# Substitutions in a minibinder against a putative thioredoxin

The target is a putative thioredoxin from Methanosphaera stadtmanae.

Target sequence: MVVLLEVFTSKNCPFCPKAIAAVEEAVKELGSQVEYKHYDVDEDVDKTMEYKIMSVPTIVVNGRVAFRDAPEPKRLISKIKRNMK

Starting binder sequence: SLREEFERFFEENDVPEQFVHAARAVMSGHNHPNPRLMYMVMMREIKKLSKKERKAVKRMLKMMIEKARQGKLDVSEEMFNVFLAALDELNN

Backbone model:
Amino acid sequence: MVVLLEVFTSKNCPFCPKAIAAVEEAVKELGSQVEYKHYDVDEDVDKTMEYKIMSVPTIVVNGRVAFRDAPEPKRLISKIKRNMK
Amino acid sequence: SLREEFERFFEENDVPEQFVHAARAVMSGHNHPNPRLMYMVMMREIKKLSKKERKAVKRMLKMMIEKARQGKLDVSEEMFNVFLAALDELNN
């Protein structure tokens, strides 16, 4: 089953580069098992409000907020794998 | 510690989850809280609160404002104004 990974960032976000790097590593490792979507909180307002996003970065896994920080790649990959069942 | 004081406060006052997340975002050194998003979400969520929940969130906001005025909670002027606006909304 493919895991939906939705990542929320903004411009001028100090921790967003670290989150994006972790996501890119997870996508590289897991390949087609992950569907990745990247949202900008100032442009994608409806999606941002759907998950009540109040800070960036925020990472949503299968429609549930999983991280409100920039996780280490290993933590992110582990979380994604738990959602593959 | 300040974080421990707030976590105890959240538990003792049954603070609604979305407001706990808002407060944690402000206190975290590992994310970037967004005052505009905070305002939009909080104003919408305040409308959904029961009378008991409004009292809990009022207490939380007063505590956050107090700690910010004491210099114990480091927040931008814009974020501080979000706390004031949310408290004012709850007083209506």

All structures and binding changes described here are computed predictions, not laboratory observations.

## H32→N

The binder's loop residue H32 rests against target P14 and V56, and its backbone hydrogen-bonds to that of V56. True or false: relative to the starting design, H32→N is predicted to favor binding.

Result: False; it is predicted to disfavor binding, and the starting design remains the current lead. N32 keeps the backbone bond and the P14 contact but no longer packs against V56. The smaller side chain probably covers this patch less well.

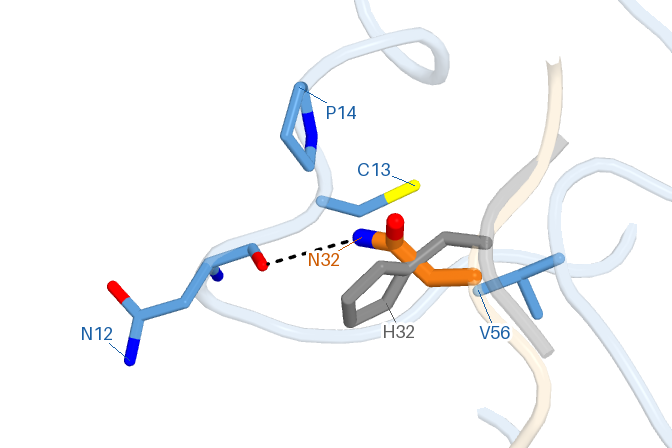
H32→N, with the old side chain in gray, the new one in orange, and target N12, C13, P14 and V56 in blue. Throughout, dashed lines are the polar contacts of just the one model drawn; a bond that most other predictions lack is treated as absent in the text.

## L37→N

L37, in the binder's third helix, nestles among target V41, T48, I53 and M54. Would L37→N hurt how the binder sticks to the target?

Result: Yes, it is predicted to hurt badly. The mutant cannot be placed reliably on the target. A likely reason is that a short, polar amide is a poor substitute for leucine in such nonpolar surroundings.

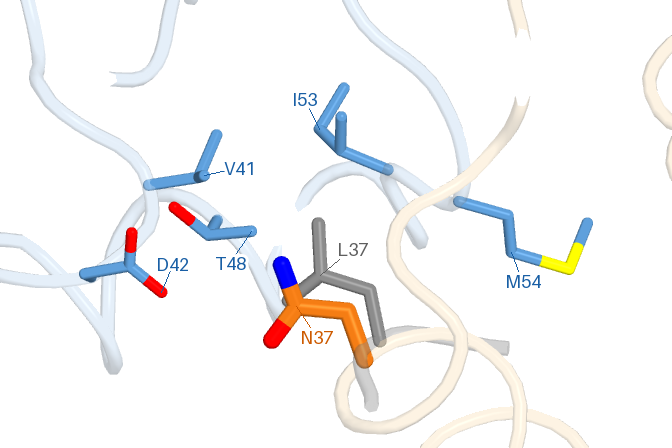
L37→N laid onto the earlier design's pose, with target V41, D42, T48, I53 and M54.

## N34→S

The binder's loop residue N34 forms a backbone-to-backbone hydrogen bond with target M54. Would you keep the N34→S mutant or drop it?

Result: Drop it; predicted binding suffers greatly. S34 retains the backbone bond, while binder R44 loses its hydrogen bond to the backbone of target M49. These contacts do not explain so large a loss. Asparagine may help shape the loop in a way that serine cannot.

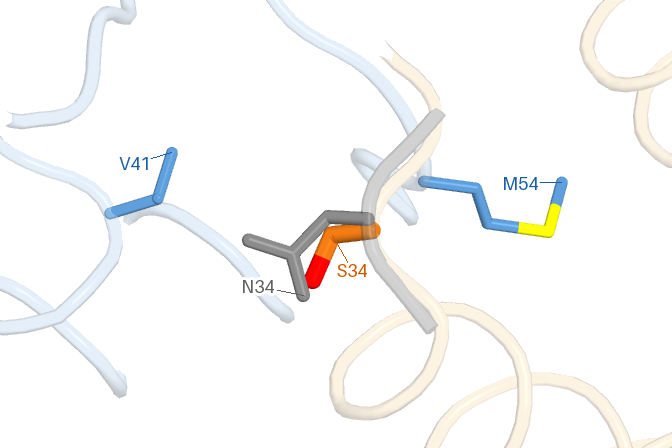
N34→S beside target V41 and M54.

## L37→V

L37→V puts a shorter, still nonpolar side chain where the binder's third helix meets target V41, T48, I53 and M54. Does it give the target a stronger partner than the current lead?

Result: No, a weaker one is predicted. V37 reaches only T48, and the binder shifts. Binder Q18 and F19 now touch target M54, and Q18 bonds to the backbone of target K52. However, binder H21 loses its hydrogen bond to target R68, and binder N31 loses those to target S55 and R68. Together with the asparagine mutant, this suggests that the site needs leucine's reach as well as its nonpolar character.

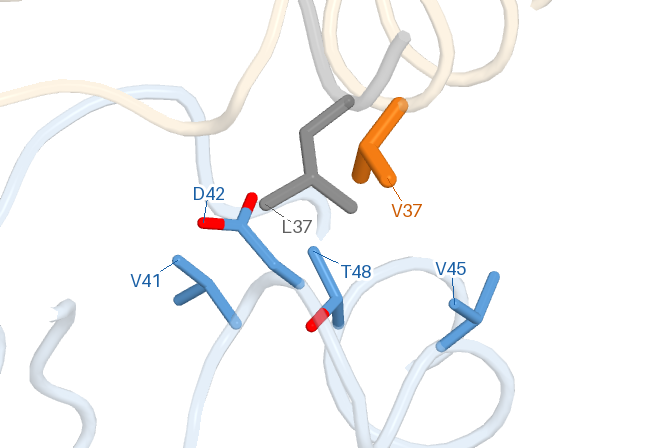
L37→V, with the old binder laid onto the new pose, near target V41, D42, V45 and T48.

## E45→Y

E45, in the binder's third helix, lies against target K52 and forms a salt bridge with it. What is your best estimate: does E45→Y strengthen, weaken or preserve binding?

Result: It weakens binding greatly, by the computed estimate. Y45 touches K52 and hydrogen-bonds to it, but a neutral ring cannot pair charges, which is probably the main cost. Binder R44 also loses its bond to the backbone of target M49. Binder K48 is no longer close to the like charge of K52, but any relief is apparently too small to compensate.

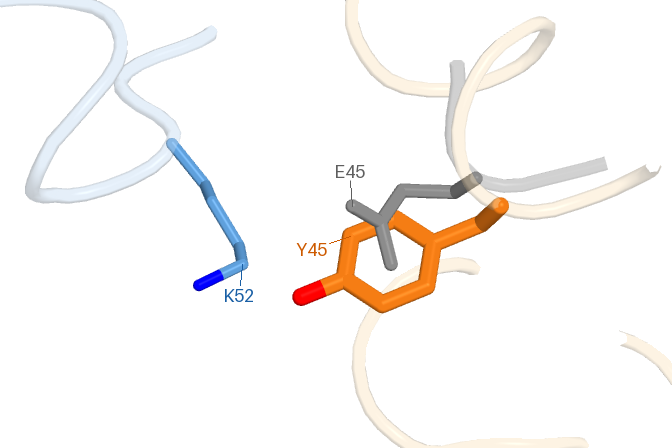
E45→Y beside target K52.

## V41→G

The binder's V41 projects from the third helix against target M49, K52 and M54. Is the binder improved by V41→G?

Result: It appears not; predicted binding worsens sharply, and no dependable bound arrangement emerges. Glycine removes the side chain and tends to loosen helices, so either lost packing or added flexibility could be responsible.

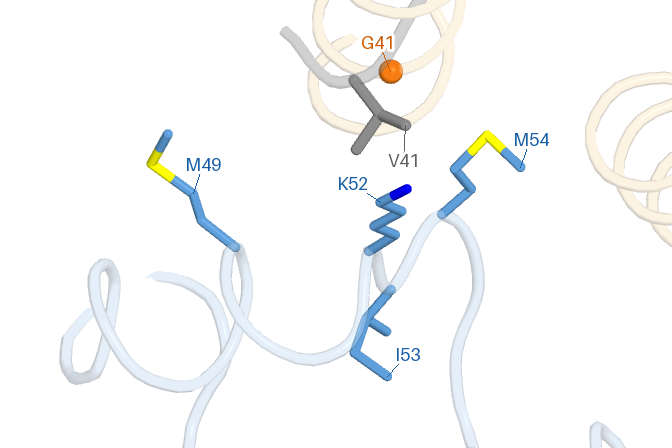
Binder V41→G with target M49, K52, I53 and M54.

## V41→A

V41→A leaves a methyl group where the binder's valine meets target M49, K52 and M54. True or false: relative to the current lead, this is expected to favor binding.

Result: False; it is expected to disfavor binding strongly, and the binder's placement is again uncertain. Alanine suits helices well, so the simplest explanation for both mutants is that valine's nonpolar bulk is needed between the target's methionines.

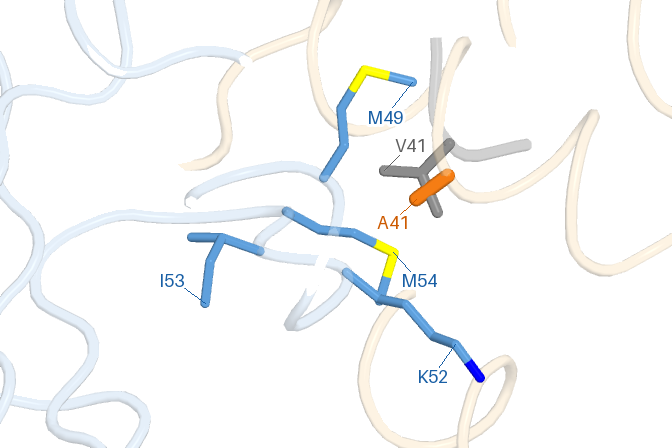
Binder V41→A with target M49, K52, I53 and M54.

## M40→F

M40, in the binder's third helix, leans on target M49. Would M40→F hurt the binder's hold on the target?

Result: Yes, it is predicted to hurt. F40 still touches M49, while binder R44 loses its hydrogen bond to that residue's backbone. The contacts give no clear cause, though a rigid ring may adapt to this surface less readily than flexible methionine.

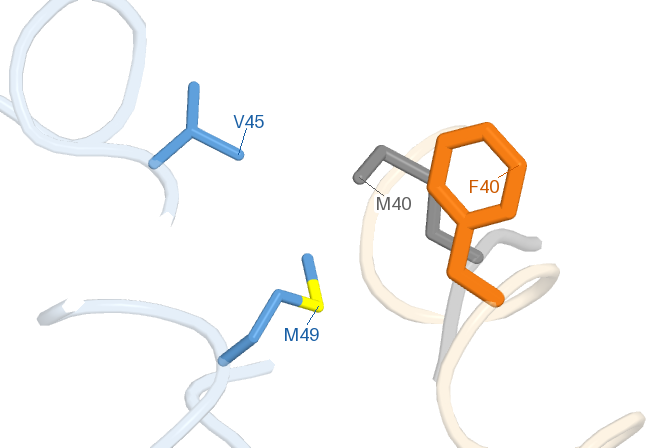
M40→F near target V45 and M49.

## H30→F

The binder's loop residue H30 only grazes target F15, D69 and A70. Is the H30→F mutant one to keep or to drop?

Result: Drop it; modelled binding suffers severely, and the mutant finds no convincing position on the target. Histidine's faint contacts do not account for this. The larger, nonpolar ring might crowd the loop or alter its shape.

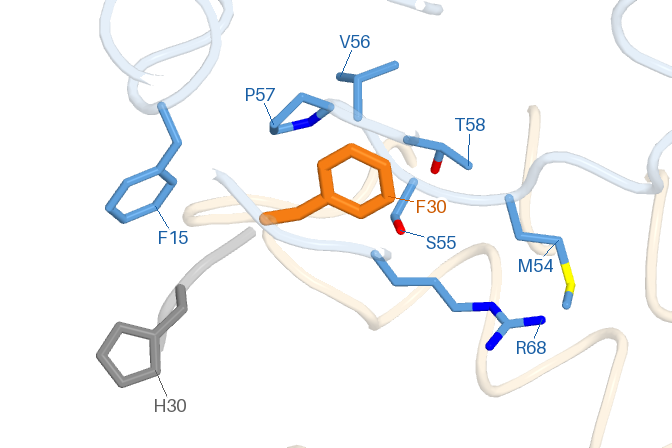
H30→F laid onto the earlier design's pose, with target F15, M54, S55, V56, P57, T58 and R68.

## N31→V

N31, in the same binder loop, hydrogen-bonds to target S55 and to the backbone of target R68. Does N31→V give the target a stronger partner than the current lead?

Result: Yes, a stronger partner is predicted, and this mutant becomes the current lead. V31 gives up those bonds and rests against target D69, while binder R44 loses its bond to the backbone of target M49. Compact valine may fit here without the cost of stripping water from an amide. Hydrogen bonds do not always repay that cost.

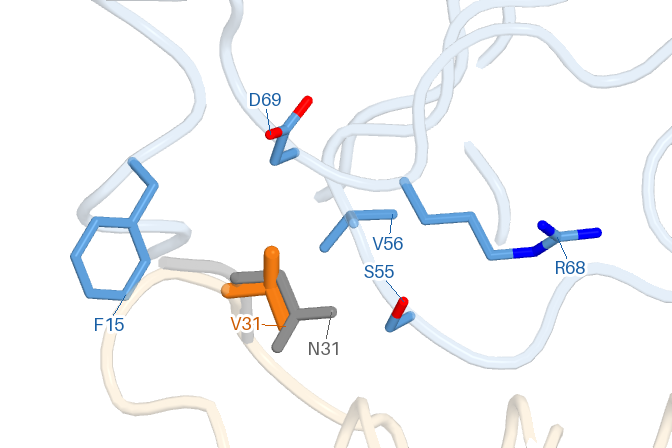
N31→V with target F15, S55, V56, R68 and D69.

## H32→K

With V31 in place, the binder's loop residue H32 touches target V56 and shares a backbone hydrogen bond with it. Would you estimate that H32→K strengthens, weakens or preserves binding?

Result: It strengthens binding, by this prediction, so the current lead now carries N31→V and H32→K. K32 keeps the V56 interactions, lies against target C13 and hydrogen-bonds to the backbones of target K11 and N12. Elsewhere, binder L37 loses contact with target M54. The gain probably comes from lysine's long chain delivering an amino group to carbonyl oxygens that histidine leaves unused.

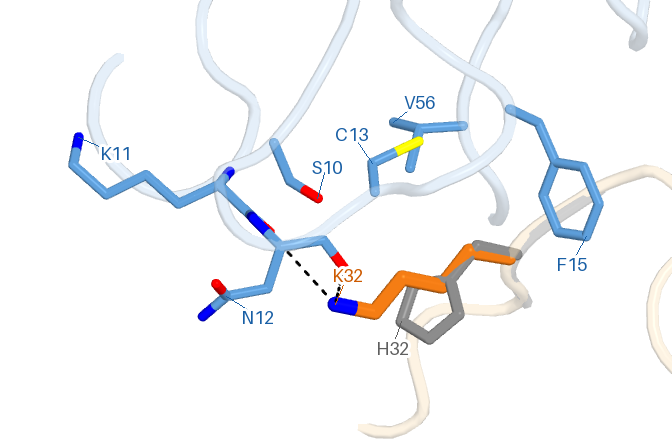
H32→K with target S10, K11, N12, C13, F15 and V56.

## K32→I

The binder's K32 now reaches from its loop to the backbones of target K11 and N12, packing along target C13 and V56. Is the binder improved by K32→I?

Result: It appears not; computed binding becomes far worse. I32 keeps the backbone bond to V56 but packs against target P14 and F15 instead, and the bonds to K11 and N12 disappear. Like asparagine and histidine, isoleucine seems to lack the necessary reach, and its side chain cannot donate a hydrogen bond.

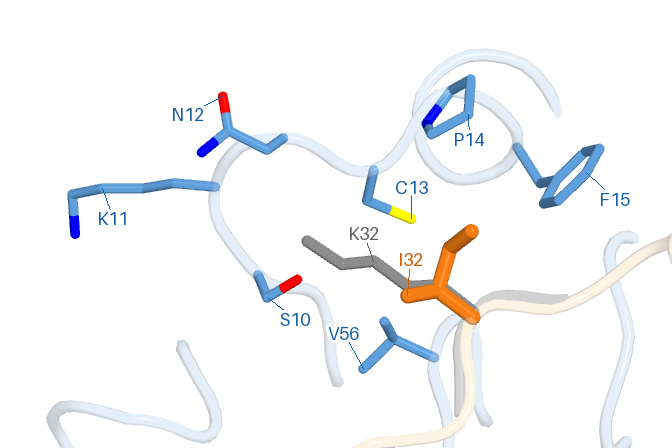
Binder K32→I with target S10, K11, N12, C13, P14, F15 and V56.

## R44→Q

In the current lead, R44 of the binder's third helix lies against target M49. True or false: R44→Q is predicted to favor binding.

Result: False; predicted binding is essentially unaffected, and the current lead keeps R44. Q44 only brushes M49, which suggests that the arginine's packing contributes little.

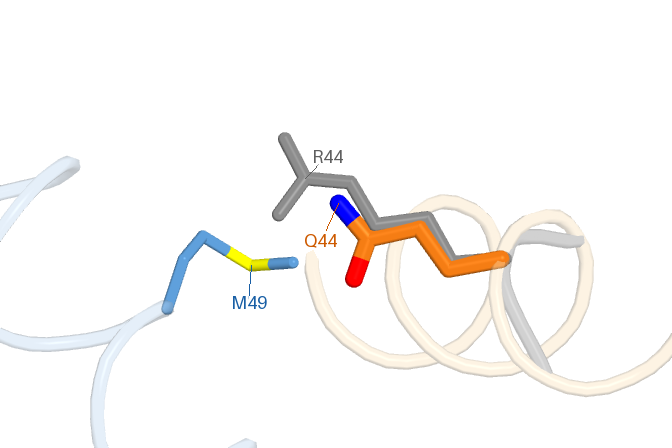
R44→Q beside target M49.

## V31→L

The binder's loop residue V31 sits against target S55 and D69 in the current lead. Would V31→L hurt how the binder sticks?

Result: Yes, it is predicted to hurt a great deal, leaving no trustworthy model of the complex. Both side chains are nonpolar, so size and shape are the likely issue. Leucine extends farther and may not fit a space that accommodates valine or asparagine.

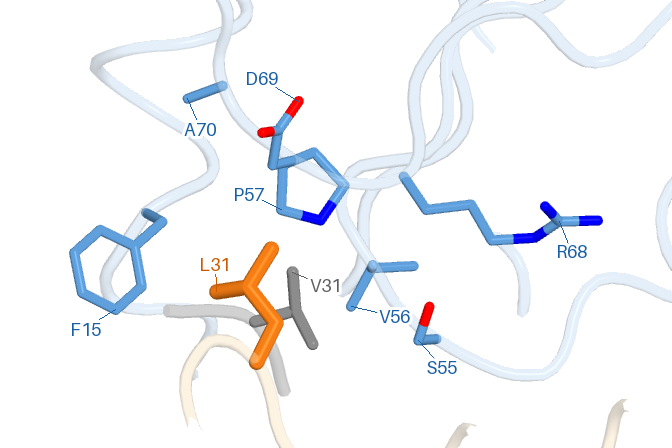
V31→L with target F15, S55, V56, P57, R68, D69 and A70.

## A22→Y

A22, in the binder's second helix, touches target M54. Would you keep the A22→Y mutant or drop it?

Result: Drop it; predicted binding falls steeply. Y22 still touches M54, and binder Q18 gains contact with M54 and a hydrogen bond to the backbone of target K52. The contacts therefore do not explain the loss, although tyrosine may be too bulky for a spot where the helix runs close to the target.

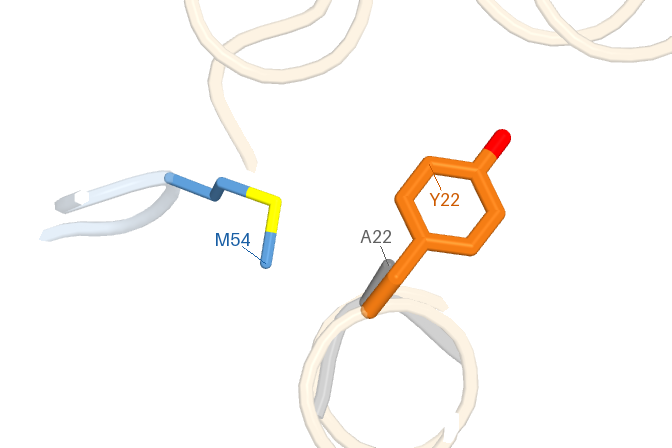
A22→Y beside target M54.

## H30→S

In the current lead, the binder's loop residue H30 makes only glancing contact with target F15. Does H30→S give the target a stronger partner?

Result: No, a roughly equivalent one is predicted, and H30 stays. S30 likewise just skims F15. The histidine ring appears dispensable, so the earlier phenylalanine result may reflect added bulk or lost polarity.

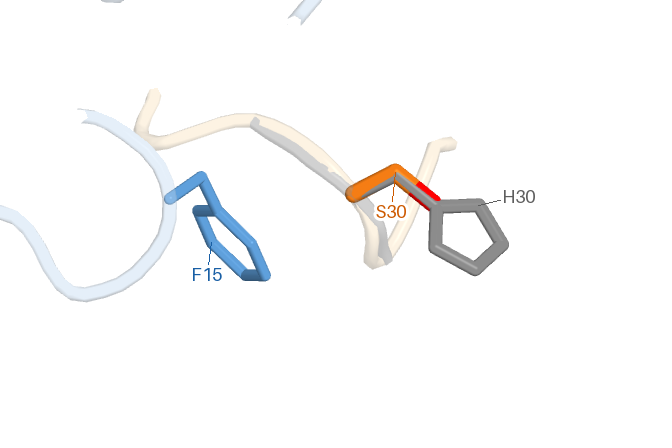
H30→S near target F15.

## A25→L

A25, in the binder's second helix, is just within reach of target S55. By your best estimate, does A25→L strengthen, weaken or preserve binding?

Result: It weakens binding greatly, as modelled. L25 and binder L37 both gain contact with target M54. However, binder V31 comes away from target S55 and D69, and binder K32 loses its bond to the backbone of target K11. The larger side chain seems to act as a wedge that unseats the loop.

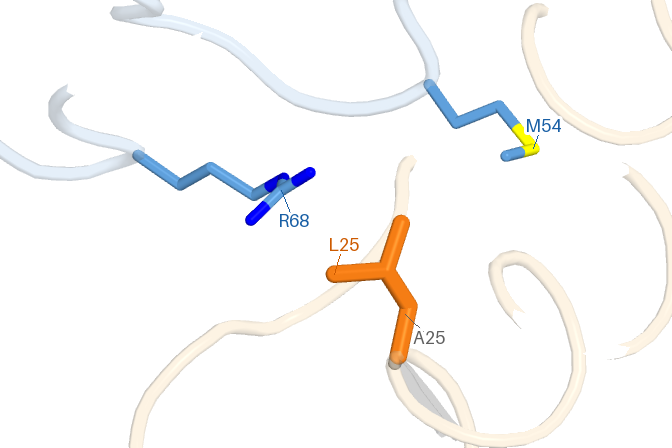
A25→L, with the old binder laid onto the new pose, near target M54 and R68.

## R36→L

R36, in the binder's third helix, has only marginal contact with target D42. Is the binder improved by R36→L?

Result: It appears not; predicted binding hardly changes, and the current lead stands. L36 makes no consistent contact with the target. Despite their opposite charges, R36 and D42 probably interact too loosely to matter.

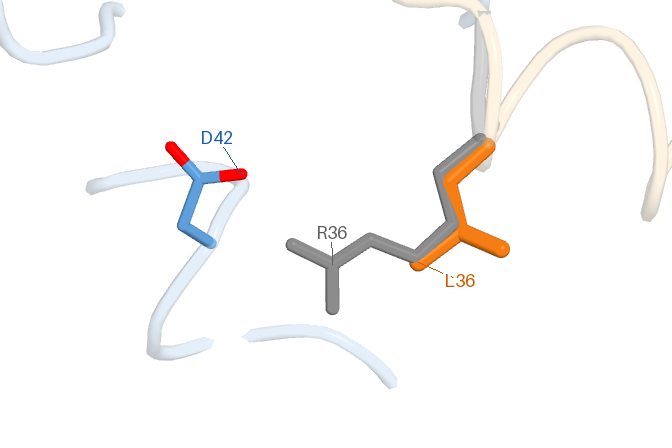
R36→L near target D42.

## The final design: N31→V and H32→K

The best design carries N31→V and H32→K. It is predicted to bind far better than the starting design, and its interface is modelled with confidence.

Final binder sequence: SLREEFERFFEENDVPEQFVHAARAVMSGHVKPNPRLMYMVMMREIKKLSKKERKAVKRMLKMMIEKARQGKLDVSEEMFNVFLAALDELNN

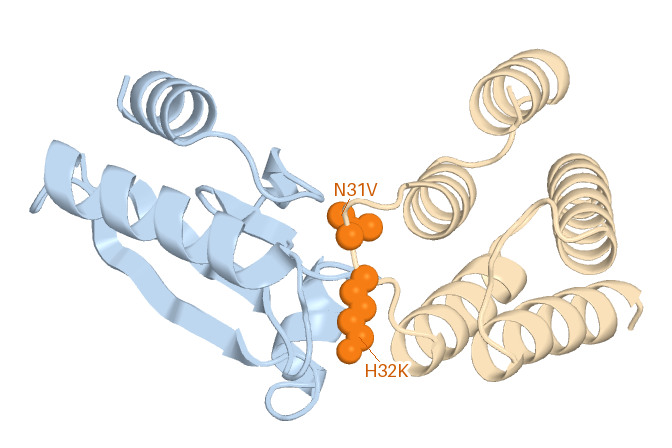
The whole final complex, with the target in pale blue, the binder in pale orange and the side chains from N31→V and H32→K as orange spheres.

## What this target wants from a binder

The predictions favor a binder loop that pairs its backbone with target V56 and M54 through positions 32 and 34. Lysine does best among the residues tried at 32, reaching the backbones of target K11 and N12. Position 31 favors compact valine over asparagine, and strongly over leucine, while 34 favors asparagine over serine. Position 30 accepts histidine or serine, but phenylalanine is best avoided.

On the binder's third helix, they favor well-fitted nonpolar side chains facing the region around target M49 and M54: leucine at 37, methionine at 40 and valine at 41. Shortening 37 or 41 is costly, as is a phenyl ring at 40. Glutamate is favored at 45, opposite target K52, whereas binder positions 36 and 44 tolerate the substitutions tried.

On the binder's second helix, where H21 meets target R68, they favor small residues at 22 and 25. Bulk there is best avoided, because predicted binding falls sharply even as new contacts appear.